# Antibody substitutions against 2-phospho-L-lactate transferase

Target, bacterial 2-phospho-L-lactate transferase: MLGMRLVGLENARASEAVLTALDEADGVIFCPSNPFVSIGPILALPGVRERVAQTPTIAISPIIGGRALKGPAAKMMAEQGLEVSALGVAQHYAGLVDGFVLDEADVRLEEAVRALGMASLVTDSVMHNAADRKRLATEILSFMKTQWA

Starting antibody Fv, numbered sequentially along each chain: VH: DVQLQESGPSLVKPSQTLSLTCSVTGDSIRRHQWSWIRKFPGNRLEYMGYVQNERTINYNPSLKSRISITRDTSKNQYYLDLNSVTTEDTATYYCANIGRDYWGQGTLVTVSA VL: DIVLTQSPATLSVTPGNSVSLSCRASQSVLTALHWYQQKSHESPRLLIKAASQRLSGIPSRFSGSGSGTDFTLSINSVETEDFGMYFCQQALETPYTFGGGTKLEIK

All structures and effects described here are a structural model's predictions, unverified by experiment.

## Trial 1: light Y96->F

Light Y96, in CDR-L3, hydrogen-bonds to target E111 and the backbone of A115, against which it also packs. The Y96->F substitution is predicted to be neutral with respect to affinity. Phenylalanine rests against both residues, while heavy Y50 picks up a bond to E111, which may make the lost hydroxyl dispensable. The starting design remains the template.

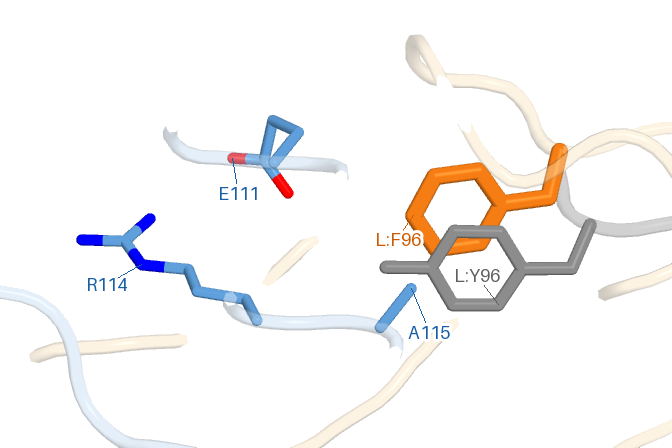
Light Y96->F near target E111, R114 and A115, with the old side chain gray, the new one orange and the target blue. In every panel, a dashed line is a polar contact in that particular model; some don't hold up in repeat predictions, and the text doesn't count them.

## Trial 2: heavy R31->T

Heavy R31, in CDR-H1, forms a salt bridge with target D98, hydrogen-bonds to the backbone of A53, Q54 and T55, and lies against T55 and P56. When R31->T is modeled, the complex is greatly destabilized. No reliable binding arrangement emerges, perhaps because short, polar threonine offers neither arginine's reach nor much nonpolar surface in exchange.

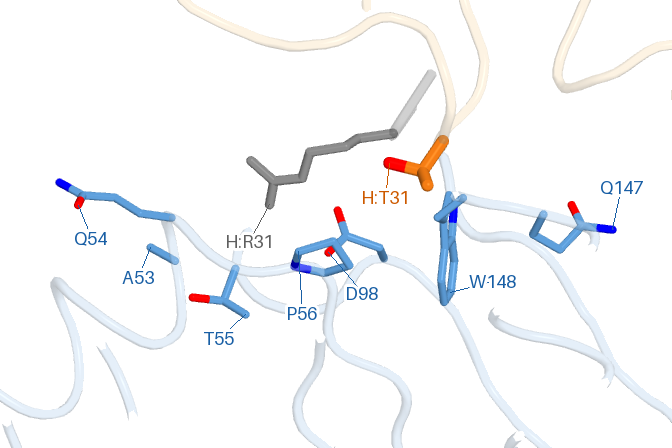
Heavy R31->T, overlaid on the template's pose, near target A53–P56 and D98.

## Trial 3: light A91->G

Light A91, in CDR-L3, only grazes target A112 and A115. The A91->G variant's predicted affinity increases greatly. Glycine itself makes little contact, but heavy Y50 gains hydrogen bonds to target E111 and R114, and heavy Q33 shifts from G117 to R114. Removing the methyl group may let the neighboring loops settle against this helix. The variant becomes the template.

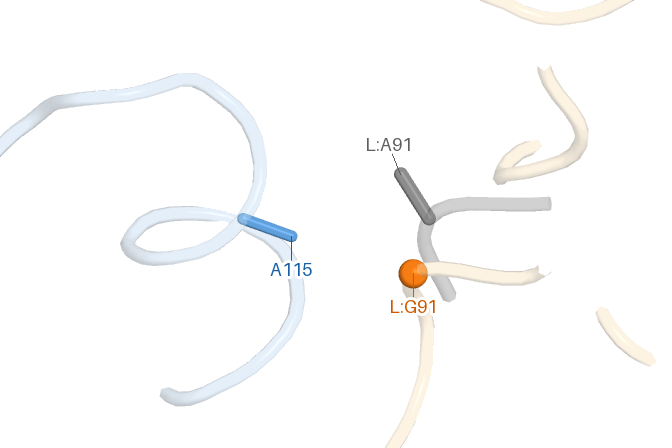
Light A91->G beside target A115.

## Trial 4: heavy R55->H

Heavy R55, in CDR-H2, has no consistent contact with the target. The R55->H substitution leaves predicted affinity essentially unchanged. Histidine also stays clear, so size and charge probably matter little here.

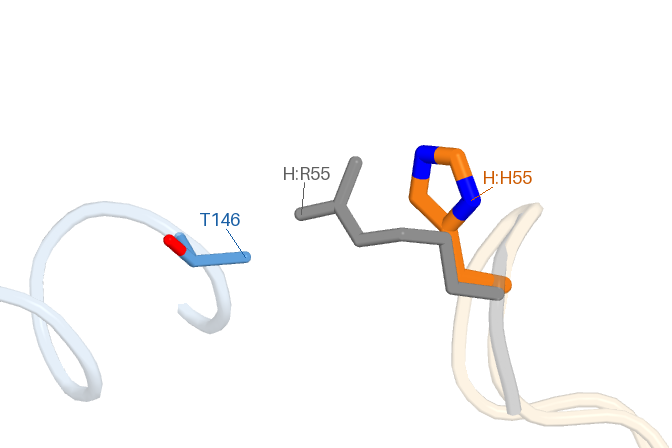
Heavy R55->H near target T146.

## Trial 5: heavy R100->Y

Heavy R100, in CDR-H3, makes a salt bridge with target D98 and hydrogen-bonds to the backbone of V97 and G117. When R100->Y is modeled, the complex is destabilized. Tyrosine keeps the V97 bond and lies against G95 and G117, but this packing apparently cannot replace a positive charge beside the aspartate.

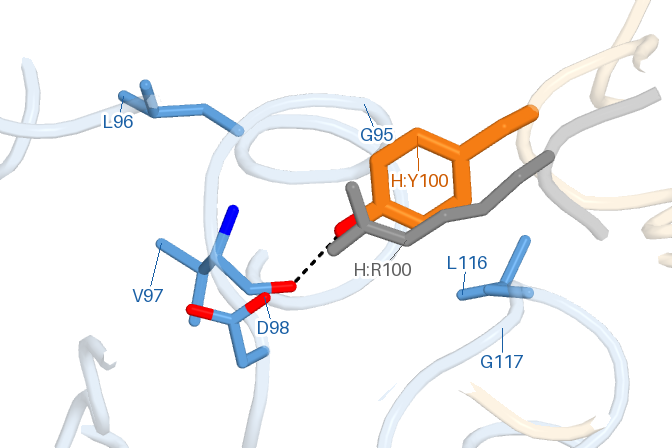
Heavy R100->Y among target G95–D98, L116 and G117.

## Trial 6: heavy R55->K

Heavy R55 is still without a lasting partner on the target. The R55->K variant's predicted affinity is maintained. Lysine finds no partner either, reinforcing the impression of a tolerant position outside the interface.

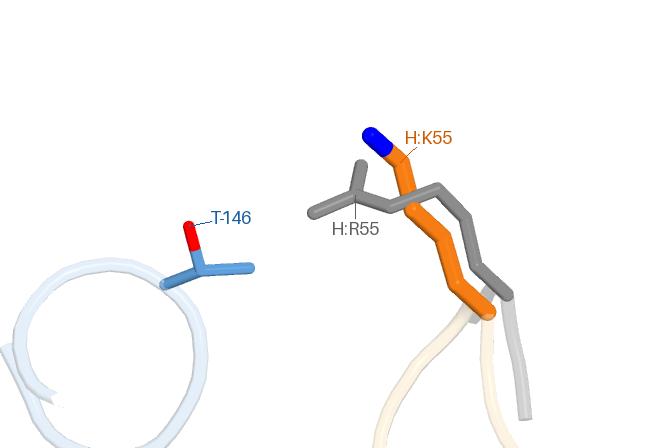
Heavy R55->K near target T146.

## Trial 7: heavy R31->M

In this template, heavy R31 pairs with target D98, bonds to the backbone of A53 and T55, and packs against W148. The R31->M substitution reduces predicted affinity. Methionine touches P56, D98 and W148 but supplies none of those polar interactions. Its nonpolar surface may explain why it fares less poorly than threonine.

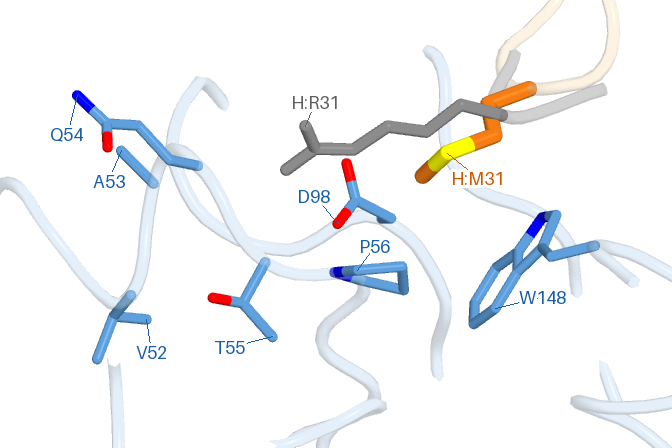
Heavy R31->M among target V52–P56, D98 and W148.

## Trial 8: light S28->T

Light S28, in CDR-L1, does not regularly touch the target. When S28->T is modeled, the complex is essentially unaffected. Threonine remains out of contact, so its extra methyl group presumably has nothing to pack against.

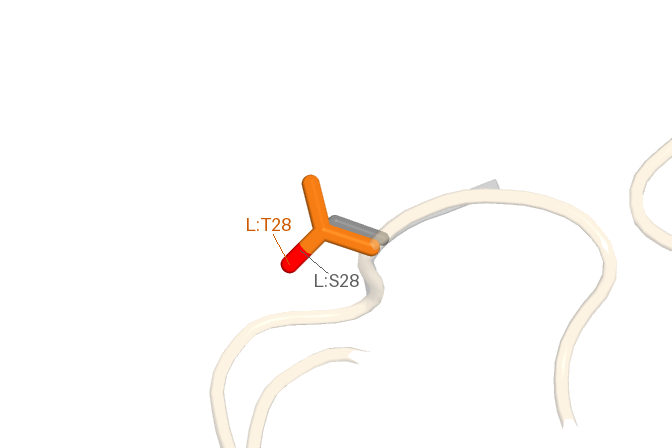
Light S28->T, with no target residue close enough to show.

## Trial 9: heavy H32->F

Heavy H32, in CDR-H1, now only brushes target D98. The H32->F variant's predicted affinity increases. Phenylalanine lightly touches D98 and G117, while heavy R30 gains a backbone hydrogen bond to target Q147, and light T31 gains one to Q91. The ring's own contacts hardly explain the improvement, though it may steady the loop. This variant is the new template.

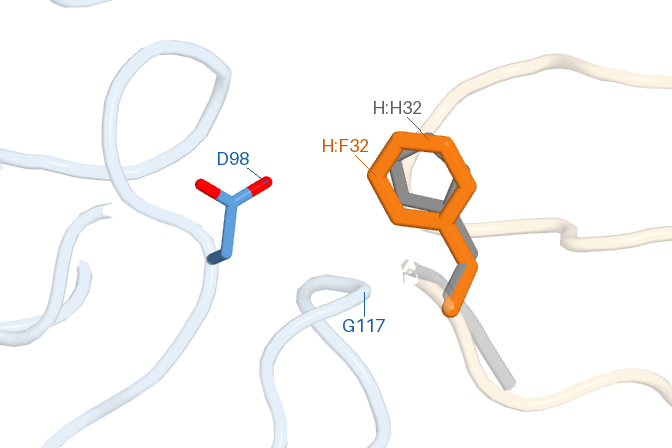
Heavy H32->F near target D98 and G117.

## Trial 10: heavy R31->I

Heavy R31 retains its links to target A53, T55, D98 and W148. The R31->I substitution is predicted to be roughly neutral. Isoleucine packs against Q147 and W148, heavy F32 settles onto G117 and M118, and heavy Q33 bonds to E111. This rearrangement may offset the lost salt bridge. Because threonine and methionine were tested without F32, the difference cannot be assigned to isoleucine alone. The template keeps R31.

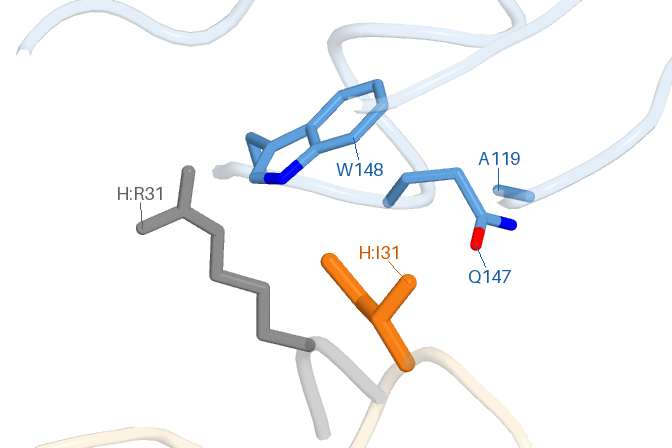
Heavy R31->I near target A119, Q147 and W148, with the template overlaid on the variant's pose.

## Trial 11: light Y96->K

Light Y96 both packs against and hydrogen-bonds to target E111 and A115. When Y96->K is modeled, the complex is strongly destabilized. The model finds no dependable pose. Although lysine could in principle pair with E111, its charge may be poorly accommodated beside nonpolar A115 and positive R114.

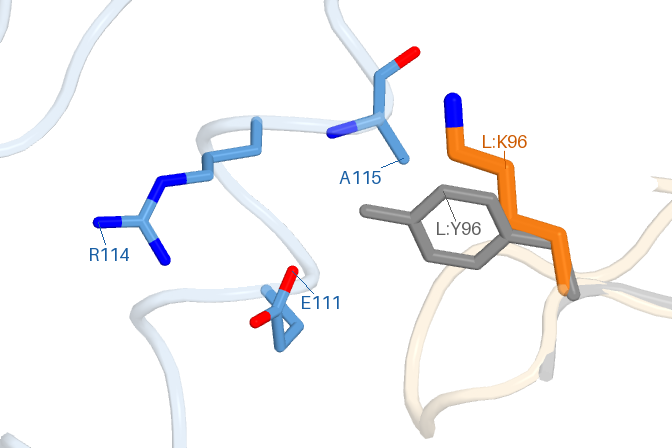
Light Y96->K, overlaid on the template's pose, near target E111, R114 and A115.

## Trial 12: light T31->D

Light T31, in CDR-L1, hydrogen-bonds to target E83 and Q91 through both side chain and backbone. The T31->D variant's predicted affinity decreases sharply. Its placement on the target becomes uncertain, plausibly because aspartate repels E83 and cannot donate a hydrogen bond as threonine's hydroxyl does.

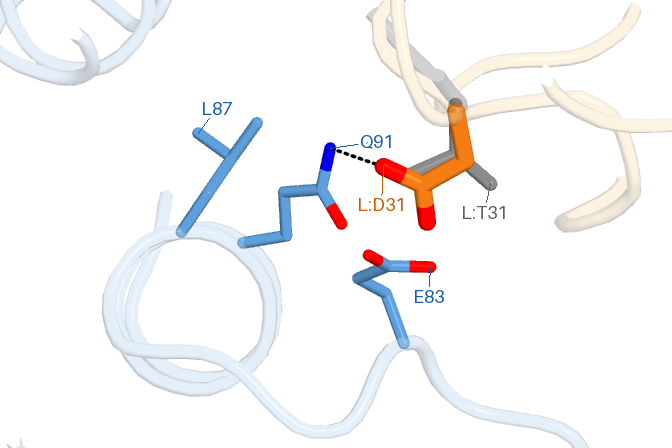
Light T31->D near target E83, L87 and Q91.

## Trial 13: light Y96->Q

Light Y96 still engages target E111 and A115. The Y96->Q substitution enhances predicted affinity. Glutamine keeps only the packing against A115, while heavy R31 gains contacts with target Q54, T55 and P56. A slimmer residue may let the antibody seat better. Taken with phenylalanine and lysine, this suggests that staying uncharged matters more than keeping tyrosine's hydrogen bonds. The variant becomes the template.

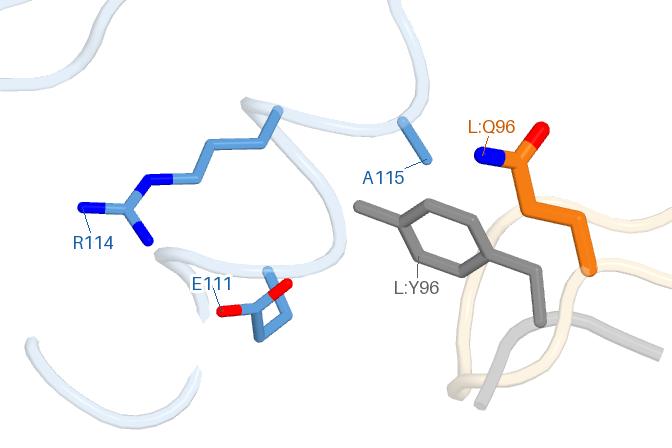
Light Y96->Q near target E111, R114 and A115.

## Trial 14: heavy Q33->D

Heavy Q33, in CDR-H1, hydrogen-bonds to the backbone of target R114 and rests against G117. When Q33->D is modeled, the complex is greatly destabilized. Aspartate forms a salt bridge with R114 but gives up both original contacts, and heavy R31 loses its hold on target Q54–P56. The new charge pair apparently cannot repay these losses.

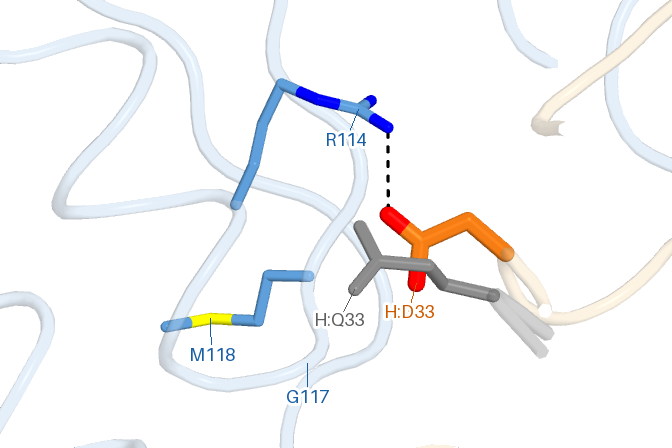
Heavy Q33->D near target R114, G117 and M118.

## Trial 15: heavy Y50->W

Heavy Y50, in CDR-H2, hydrogen-bonds to target E111 and packs against R114. The Y50->W variant's predicted affinity falls steeply. Tryptophan stays against R114 but loses the E111 bond. Its bulk may also displace neighbors, since heavy T56 leaves R114 and heavy G99 loses its backbone bond to target G95.

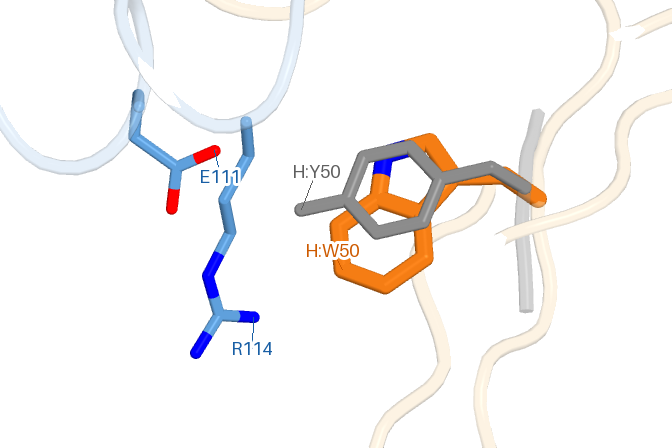
Heavy Y50->W beside target E111 and R114.

## The resulting design

The best design comes from trial 13 and carries light A91->G + heavy H32->F + light Y96->Q. It is predicted to bind far better than the starting antibody, with a confidently modeled interface.

Its sequence: VH: DVQLQESGPSLVKPSQTLSLTCSVTGDSIRRFQWSWIRKFPGNRLEYMGYVQNERTINYNPSLKSRISITRDTSKNQYYLDLNSVTTEDTATYYCANIGRDYWGQGTLVTVSA VL: DIVLTQSPATLSVTPGNSVSLSCRASQSVLTALHWYQQKSHESPRLLIKAASQRLSGIPSRFSGSGSGTDFTLSINSVETEDFGMYFCQQGLETPQTFGGGTKLEIK

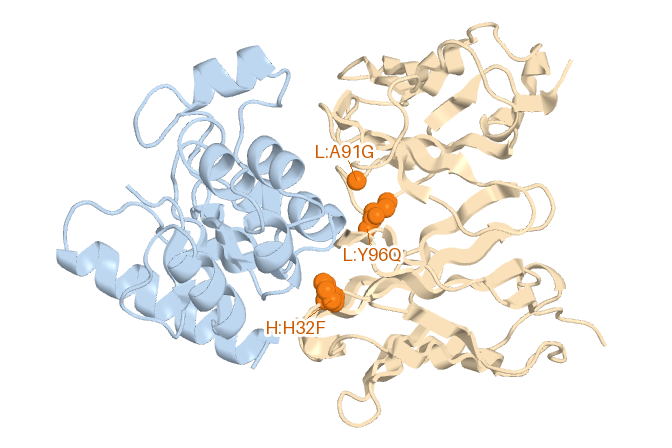
The final complex, with the target pale blue, the antibody pale orange and the substituted side chains as orange spheres.

## What the predictions favor

Around target D98 and its neighboring exposed backbone, the predictions favor long, positive hydrogen-bond donors: heavy R31 and R100. Tyrosine at heavy 100 and threonine or methionine at heavy 31 are disfavored, although isoleucine at 31 is tolerated alongside F32.

Along target E111–G117, they favor uncharged polar side chains at heavy Y50, heavy Q33 and light Q96, with room left by light G91. Target E83 and Q91 suit a neutral hydroxyl at light T31. Heavy 32 prefers phenylalanine to histidine, while heavy 55 and light 28 appear indifferent to the substitutions tried.

The models argue against extra bulk at heavy 50 and against new charges at light 31, light 96 or heavy 33, even where an opposite charge lies nearby. All the predicted gains come from substitutions that make little direct contact but accompany new interactions elsewhere, so judge each one across the whole interface.